# Nanobody variants against a Lactobacillaceae acylphosphatase

The starting design was a 119-residue nanobody (VHH) modelled against a mostly helical face of a Lactobacillaceae acylphosphatase.

Target sequence: MAAVSLEVYGIVQGVGFRYTTKILADQIGIVGKVLNRSDGSVYIEAQGPSEKLAAFIEGVKASPSPAGRVDRVAIHSIPENSYTRFNVMYE

Starting design: EVQLVESGGGVVQPGGSLRLSCAASGFTLRYILMSWVRQAPGKGPEWVSWILNNSGSTFYADSVKGRFTISRDNSKNTLYLQMNSLRPEDTALYYCATDLNGGSGGGSSSQGTLVTVSS

The two are predicted to dock like this:
């Protein structure tokens, strides 16, 4: 098990990015959360087995939304959390 | 709803090849992930390969790397598994799914096609 944060930059808000990120996470079996930030980026915390997490990161980098475009992603290791599912957060 | 129908199974000698197909109807190209899962007699389901539709990235279980190839034909809504250098331990019911757990994680799955590798 590993956990990472992703800060996703590009055309990523208003394009179904959070919803399609949840679809990707659920299909792979990743728990965590996704939310929009006020600077226009998307913030993700993702937790799962290392192999699945690597695949999730690939899917995010390629934009899970066909309407979106990912220009860059900043990735950091984070402590594991008590996630039981992948949640879309609204703020 | 997604409906998945697989074909291409059969009996083959060790070292042989088979190509499995999974025809999708409805909305399969909305799902980001498609997989091949197998279940050997008396064992639980084991994913063998999967593809991310948005990136085209492919993934393989260590036991099949270099021997199996997953691919997709969007014009026919069809997922393929090319199986080469088949071994007796590849004998299983093979099916396609929209998750890595053979549909038990809330995804859809096909009913399965039997692959038997024996001399």
């Amino acid at each position: 098990m590993a956990a990472v944060s992703l800060e996703v930059y590009g055309i990523v808000q208003g394009v179904g990015f959070r919803y399609t990120t949840k679809i990707l996470a659920d299909q792979i079996g990743i728990v965590g959360k996704v939310l929009n930030r006020s600077d226009g980026s998307v913030y993700i915390e993702a937790q799962g087995p290392s192999e699945k997490l690597a695949a999730f990161i690939e899917g995010v980098k390629a934009s899970p939304s066909p309407a979106g475009r990912v220009d860059r992603v900043a990735i950091h290791s984070i402590p594991e959390n008590s996630y039981t599912r992948f949640n879309v957060m609204y703020e | 709803e997604v409906q998945l129908v697989e074909s291409g199974g059969g009996v083959v000698q060790p070292g042989g090849s088979l190509r499995l197909s999974c025809a999708a109807s409805g909305f399969t190209l909305r799902y980001i992930l498609m997989s091949w899962v197998r279940q050997a007699p008396g064992k639980g389901p084991e994913w063998v390969s999967w593809i991310l539709n948005n990136s085209g990235s492919t993934f393989y279980a260590d036991s099949v790397k270099g021997r199996f190839t997953i691919s997709r034909d969007n014009s026919k809504n069809t997922l393929y598994l090319q199986m080469n250098s088949l071994r007796p331990e590849d004998t299983a019911l093979y099916y396609c799914a929209t998750d890595l757990n053979g549909g038990s994680g809330g995804g859809s799955s096909s009913q399965g096609t039997l692959v038997t590798v024996s001399s």

Numbering is sequential along each chain, not an antibody scheme. Binder I32, L33 and T98 made backbone hydrogen bonds to target Q27. Around them, binder I32, L33, W50, F59 and L100 covered a nonpolar patch formed by target I23, L24, I28, A55 and P64.

All structures and effects on binding described here were computed, not measured. Each trial changed the best binder so far, called the parent, and was compared with it.

## Trial 1: S57->Y and L100->N

Binder S57 grazed target E58, and L100 rested against target I28. The pair was predicted to be strongly deleterious. The variant could not be placed reliably, perhaps because asparagine gave up a hydrophobic contact or tyrosine crowded the edge.

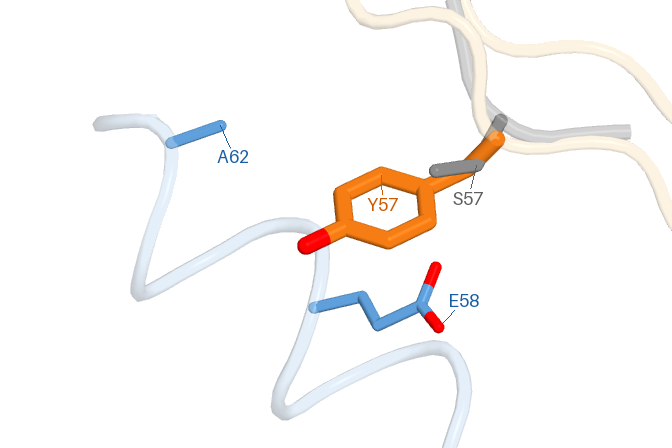
S57->Y laid onto the parent's pose near target E58 and A62, with the old side chain gray, the new one orange and target residues blue. Throughout, dashed lines are the polar contacts of just the one model drawn; the discussion ignores those that don't recur across predictions.

## Trial 2: N53->L and T98->R

Binder N53 had no consistent target contact, while T98 made a backbone hydrogen bond to target Q27. A large predicted gain made this variant the parent.

L53 still lacked a steady partner and R98 kept the bond, but the pose shifted. Binder W47 gained a hydrogen bond to target E51, and W50 reached target L24. Binder N54 traded hydrogen bonds to the backbone of target G59 and S63 for contact with target P66. The benefit probably came from this reseating, and neither change can be credited alone.

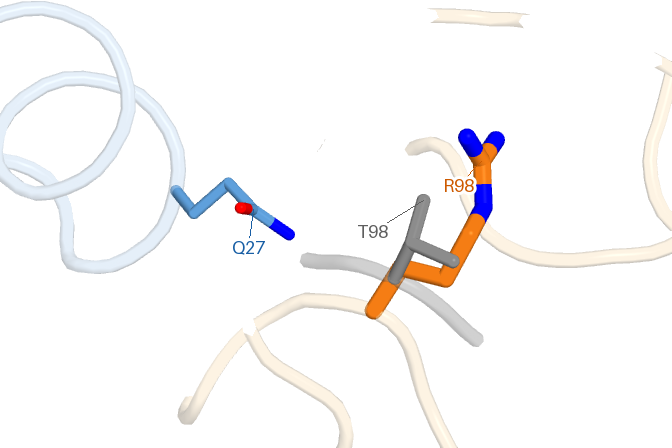
T98->R beside target Q27.

## Trial 3: L33->A and F59->M

Binder L33 lay against target Q27 and I28, with a backbone hydrogen bond to the former; F59 covered target E58, G59 and A62. The result was a large predicted loss. No dependable pose emerged. Alanine may have left a central gap, and flexible methionine may cover a helix less well than a flat ring.

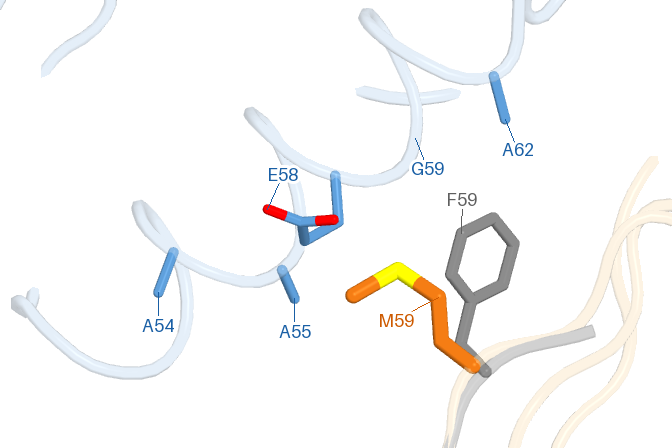
F59->M laid onto the parent's pose near target E58, G59 and A62.

## Trial 4: I32->A and L52->I

Besides its backbone bond to target Q27, binder I32 contacted target T20, I23 and L24. Binder L52 skimmed target L24, G59, A62, S63 and P64. Prediction rated the changes highly deleterious. The pose became uncertain, plausibly through lost hydrophobic bulk at 32 or altered branching at 52.

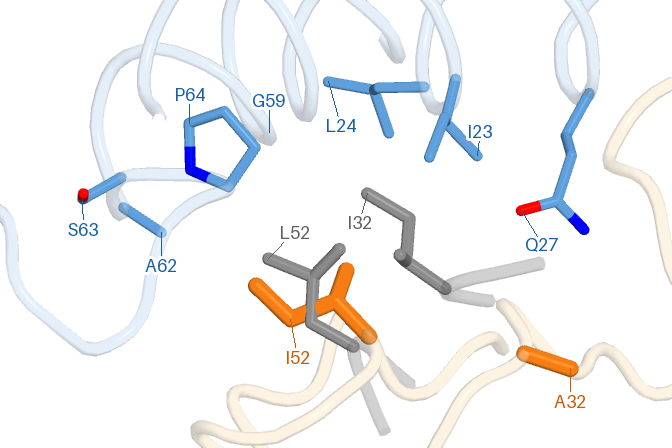
I32->A and L52->I laid onto the parent's pose near target I23, L24 and P64.

## Trial 5: W50->F and S57->Y

Binder W50 spanned target L24, I28, A55 and G59, while S57 just reached target A62. The predicted loss was large, and no pose was trustworthy. A smaller ring may not bridge that patch, although S57->Y, shared with trial 1, could also be responsible.

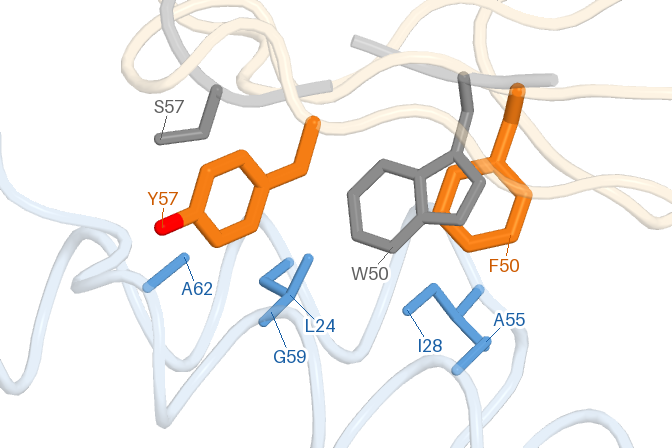
W50->F and S57->Y with target L24, I28, A55, G59 and A62.

## Trial 6: R30->E and Y31->N

Binder R30 lay along target Y19 and hydrogen-bonded to it; Y31 brushed target I23 and Q27. This combination was predicted to be deleterious. N31 gained a hydrogen bond to target Q27, but E30 only grazed target Y19 and I23. The new bond apparently did not repay what was lost.

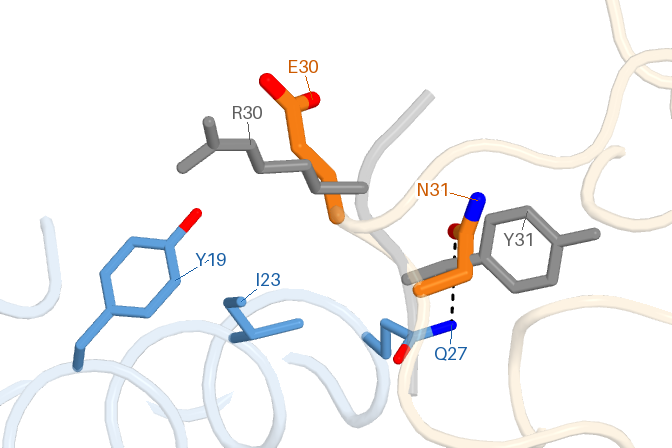
R30->E and Y31->N with target Y19, I23 and Q27.

## Trial 7: R30->F and L52->V

Binder R30 bonded to target Y19, and L52 sat loosely by target L24, G59 and the stretch from A62 to P64. A large predicted loss followed, with placement unresolved. Phenylalanine cannot supply that hydrogen bond and valine has less reach than leucine; either might have mattered.

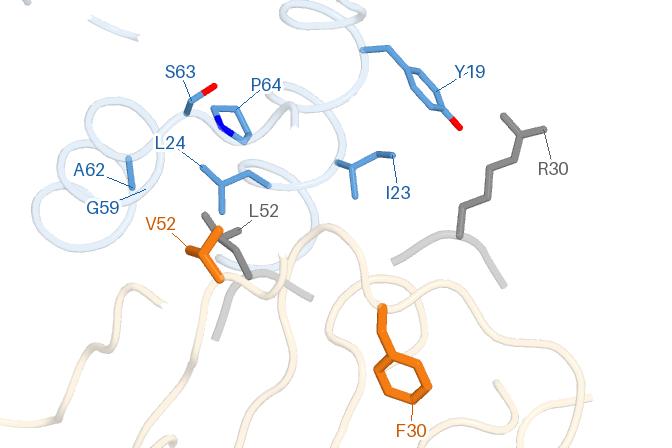
R30->F and L52->V with target Y19, L24, A62 and P64.

## Trial 8: R30->N and N54->M

Binder R30 had both a hydrogen bond and close packing with target Y19, while N54 leaned on target P66. The changes were predicted to be beneficial and were carried forward.

N30 kept the hydrogen bond, M54 stayed against target P66, and binder Y31 settled more closely onto target Q27. Methionine plausibly suits the nonpolar proline ring better than an amide does, though neither change was tested alone.

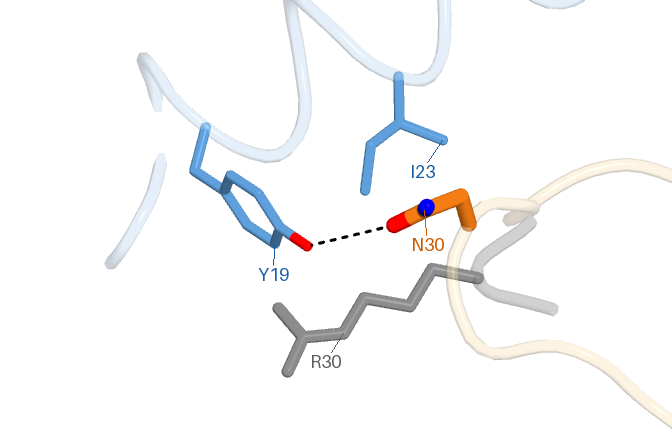
R30->N with target Y19 and I23.

## Trial 9: Y31->H and L100->Y

In the new parent, Y31 rested on target Q27 and L100 on target I28. Replacing both brought a large predicted loss and no convincing pose. Histidine offers less surface at 31, and tyrosine may be too bulky at 100.

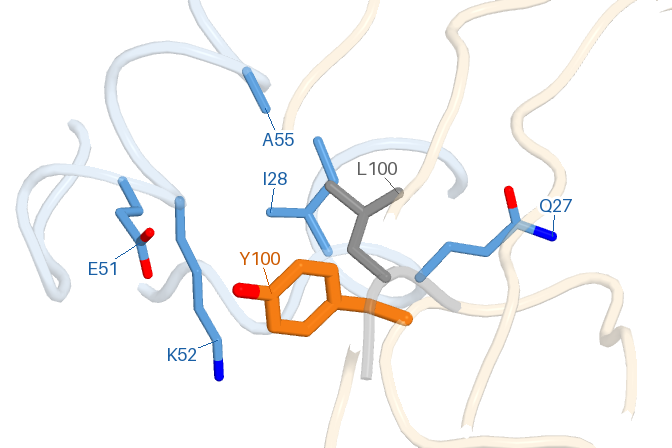
L100->Y with target Q27, I28, E51, K52 and A55.

## Trial 10: N30->S and D99->E

Binder N30 hydrogen-bonded to target Y19, and D99 made marginal contact with target Q27. These changes were predicted to be strongly deleterious. S30 lost the bond and only brushed target I23, while E99 remained marginal. Binder L100 gained a backbone-to-backbone hydrogen bond with target Q27, evidently not enough to compensate. Serine may be too short to reach target Y19.

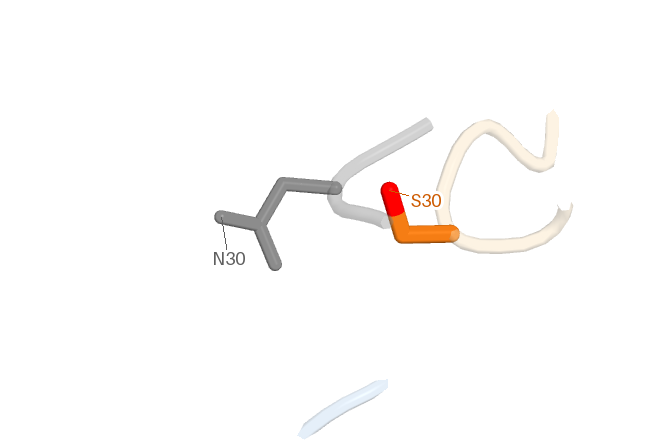
N30->S, with the parent laid onto the new pose.

## Trial 11: R98->Y and D99->E

Binder R98 made a backbone hydrogen bond to target Q27, which D99 touched lightly. The variant showed a large predicted loss and could not be positioned with confidence. The contacts do not explain this, since neither old side chain had a substantial one.

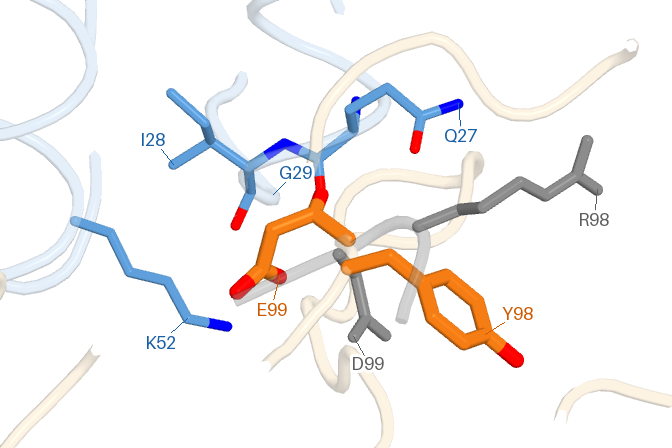
R98->Y and D99->E with target Q27, I28, G29 and K52.

## Trial 12: N30->L and D99->H

Binder N30 bonded to target Y19, while D99 skirted target Q27. In prediction, the pair was severely deleterious. No reliable pose remained; leucine's inability to form a side-chain hydrogen bond is one possible cause.

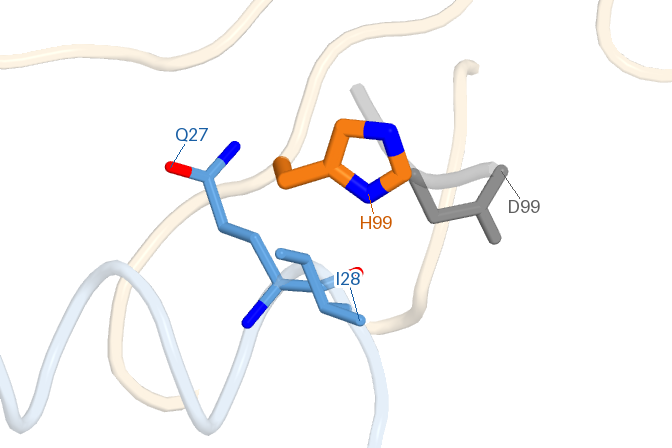
D99->H laid onto the parent's pose near target Q27 and I28.

## Trial 13: Y31->A and D99->S

Binder Y31 and D99 both met target Q27, the former closely and the latter faintly. Shrinking them gave a large predicted loss. The binding mode was left undefined, possibly because the ring covering target Q27 was gone.

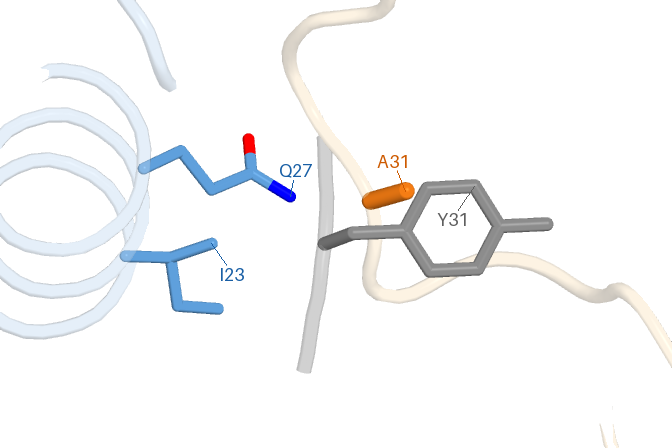
Y31->A with target I23 and Q27.

## Trial 14: Y31->N and M54->R

Binder Y31 sat against target Q27, and M54 against target P66. Together the changes were predicted to be highly deleterious. R54 still met target P66, but N31 hardly reached target Q27, and binder I32 lost contact with target P64. Looser packing, or a charge beside proline, may account for the loss.

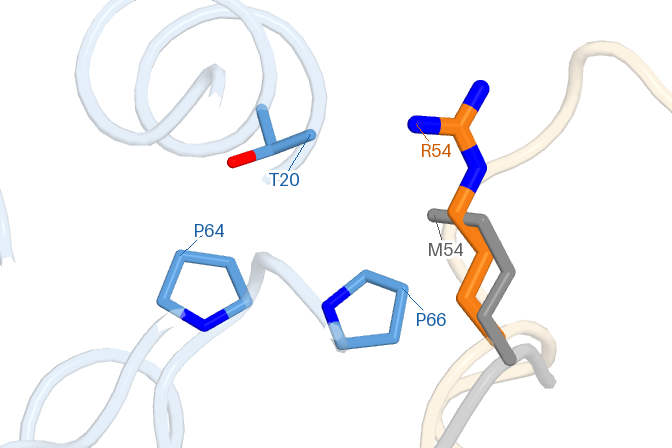
M54->R with target T20, P64 and P66.

## Trial 15: F59->I and D99->K

Binder F59 lay across target E58 and A62, and D99 grazed target Q27. The outcome was a large predicted loss, without a credible pose. Isoleucine lacks the broad aromatic face, and reversing the charge at 99 might have disturbed the binder's own loop.

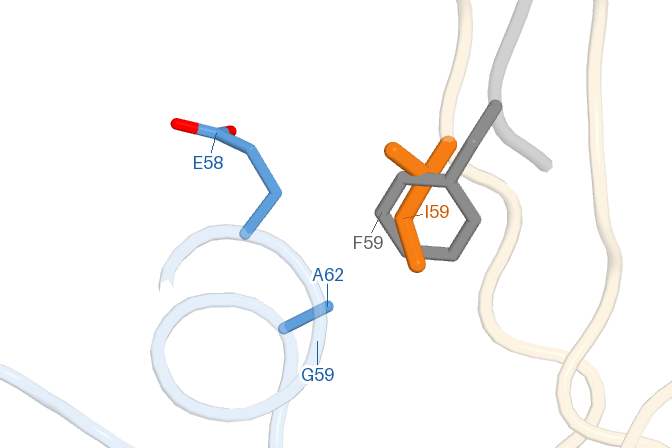
F59->I with target E58, G59 and A62.

## Trial 16: L52->T and F59->N

Binder L52 lightly contacted target L24, G59, A62 and S63, while F59 covered target E58 and A62. These substitutions were predicted to be strongly deleterious. Placement was uncertain, perhaps because smaller polar side chains cover this largely nonpolar surface poorly.

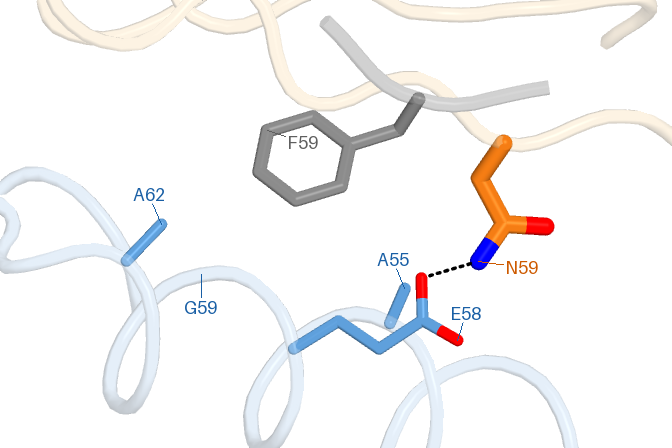
F59->N with target A55, E58, G59 and A62.

## The final design and what the target favors

The best design came from trial 8 and carried R30->N, N53->L, N54->M and T98->R. It showed a large predicted gain over the start, with moderate confidence in its modelled interface.

Final design: EVQLVESGGGVVQPGGSLRLSCAASGFTLNYILMSWVRQAPGKGPEWVSWILLMSGSTFYADSVKGRFTISRDNSKNTLYLQMNSLRPEDTALYYCARDLNGGSGGGSSSQGTLVTVSS

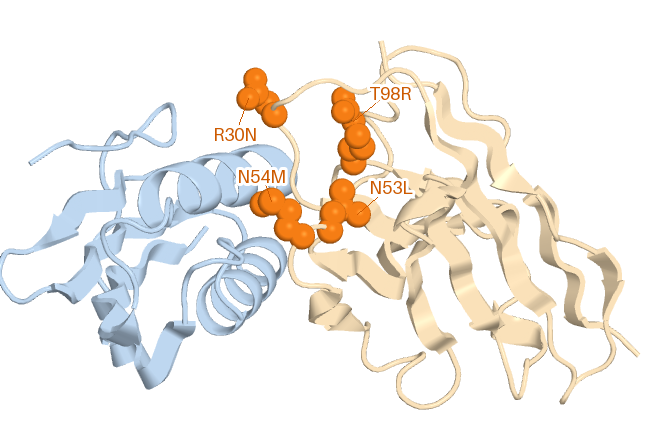
The final complex, with the target pale blue, the binder pale orange and side chains that differ from the start as orange spheres.

The predictions favor a binder that holds target Q27 through backbone hydrogen bonds from positions 32, 33 and 98, surrounded by hydrophobic side chains. Aliphatic I32 covers target T20, I23, L24 and P64, while binder L33 and L100 meet target I28. Aromatic rings supply breadth: Y31 on target Q27, W50 across target L24, I28 and A55, and F59 over target E58 and A62.

At the edges, they favor a side chain at 30 that can hydrogen-bond to target Y19, binder W47 bonded to target E51, and methionine at 54 against target P66. Binder L53 and R98 were favored together, apparently for their effect on the pose.

The predictions argue against shrinking the hydrophobic and aromatic residues, making them polar, or giving up the bond to target Y19. Every variant that replaced binder L52, S57 or D99 also fared far worse despite those residues' light contacts. Because changes always came in pairs, these preferences for single positions remain inferences.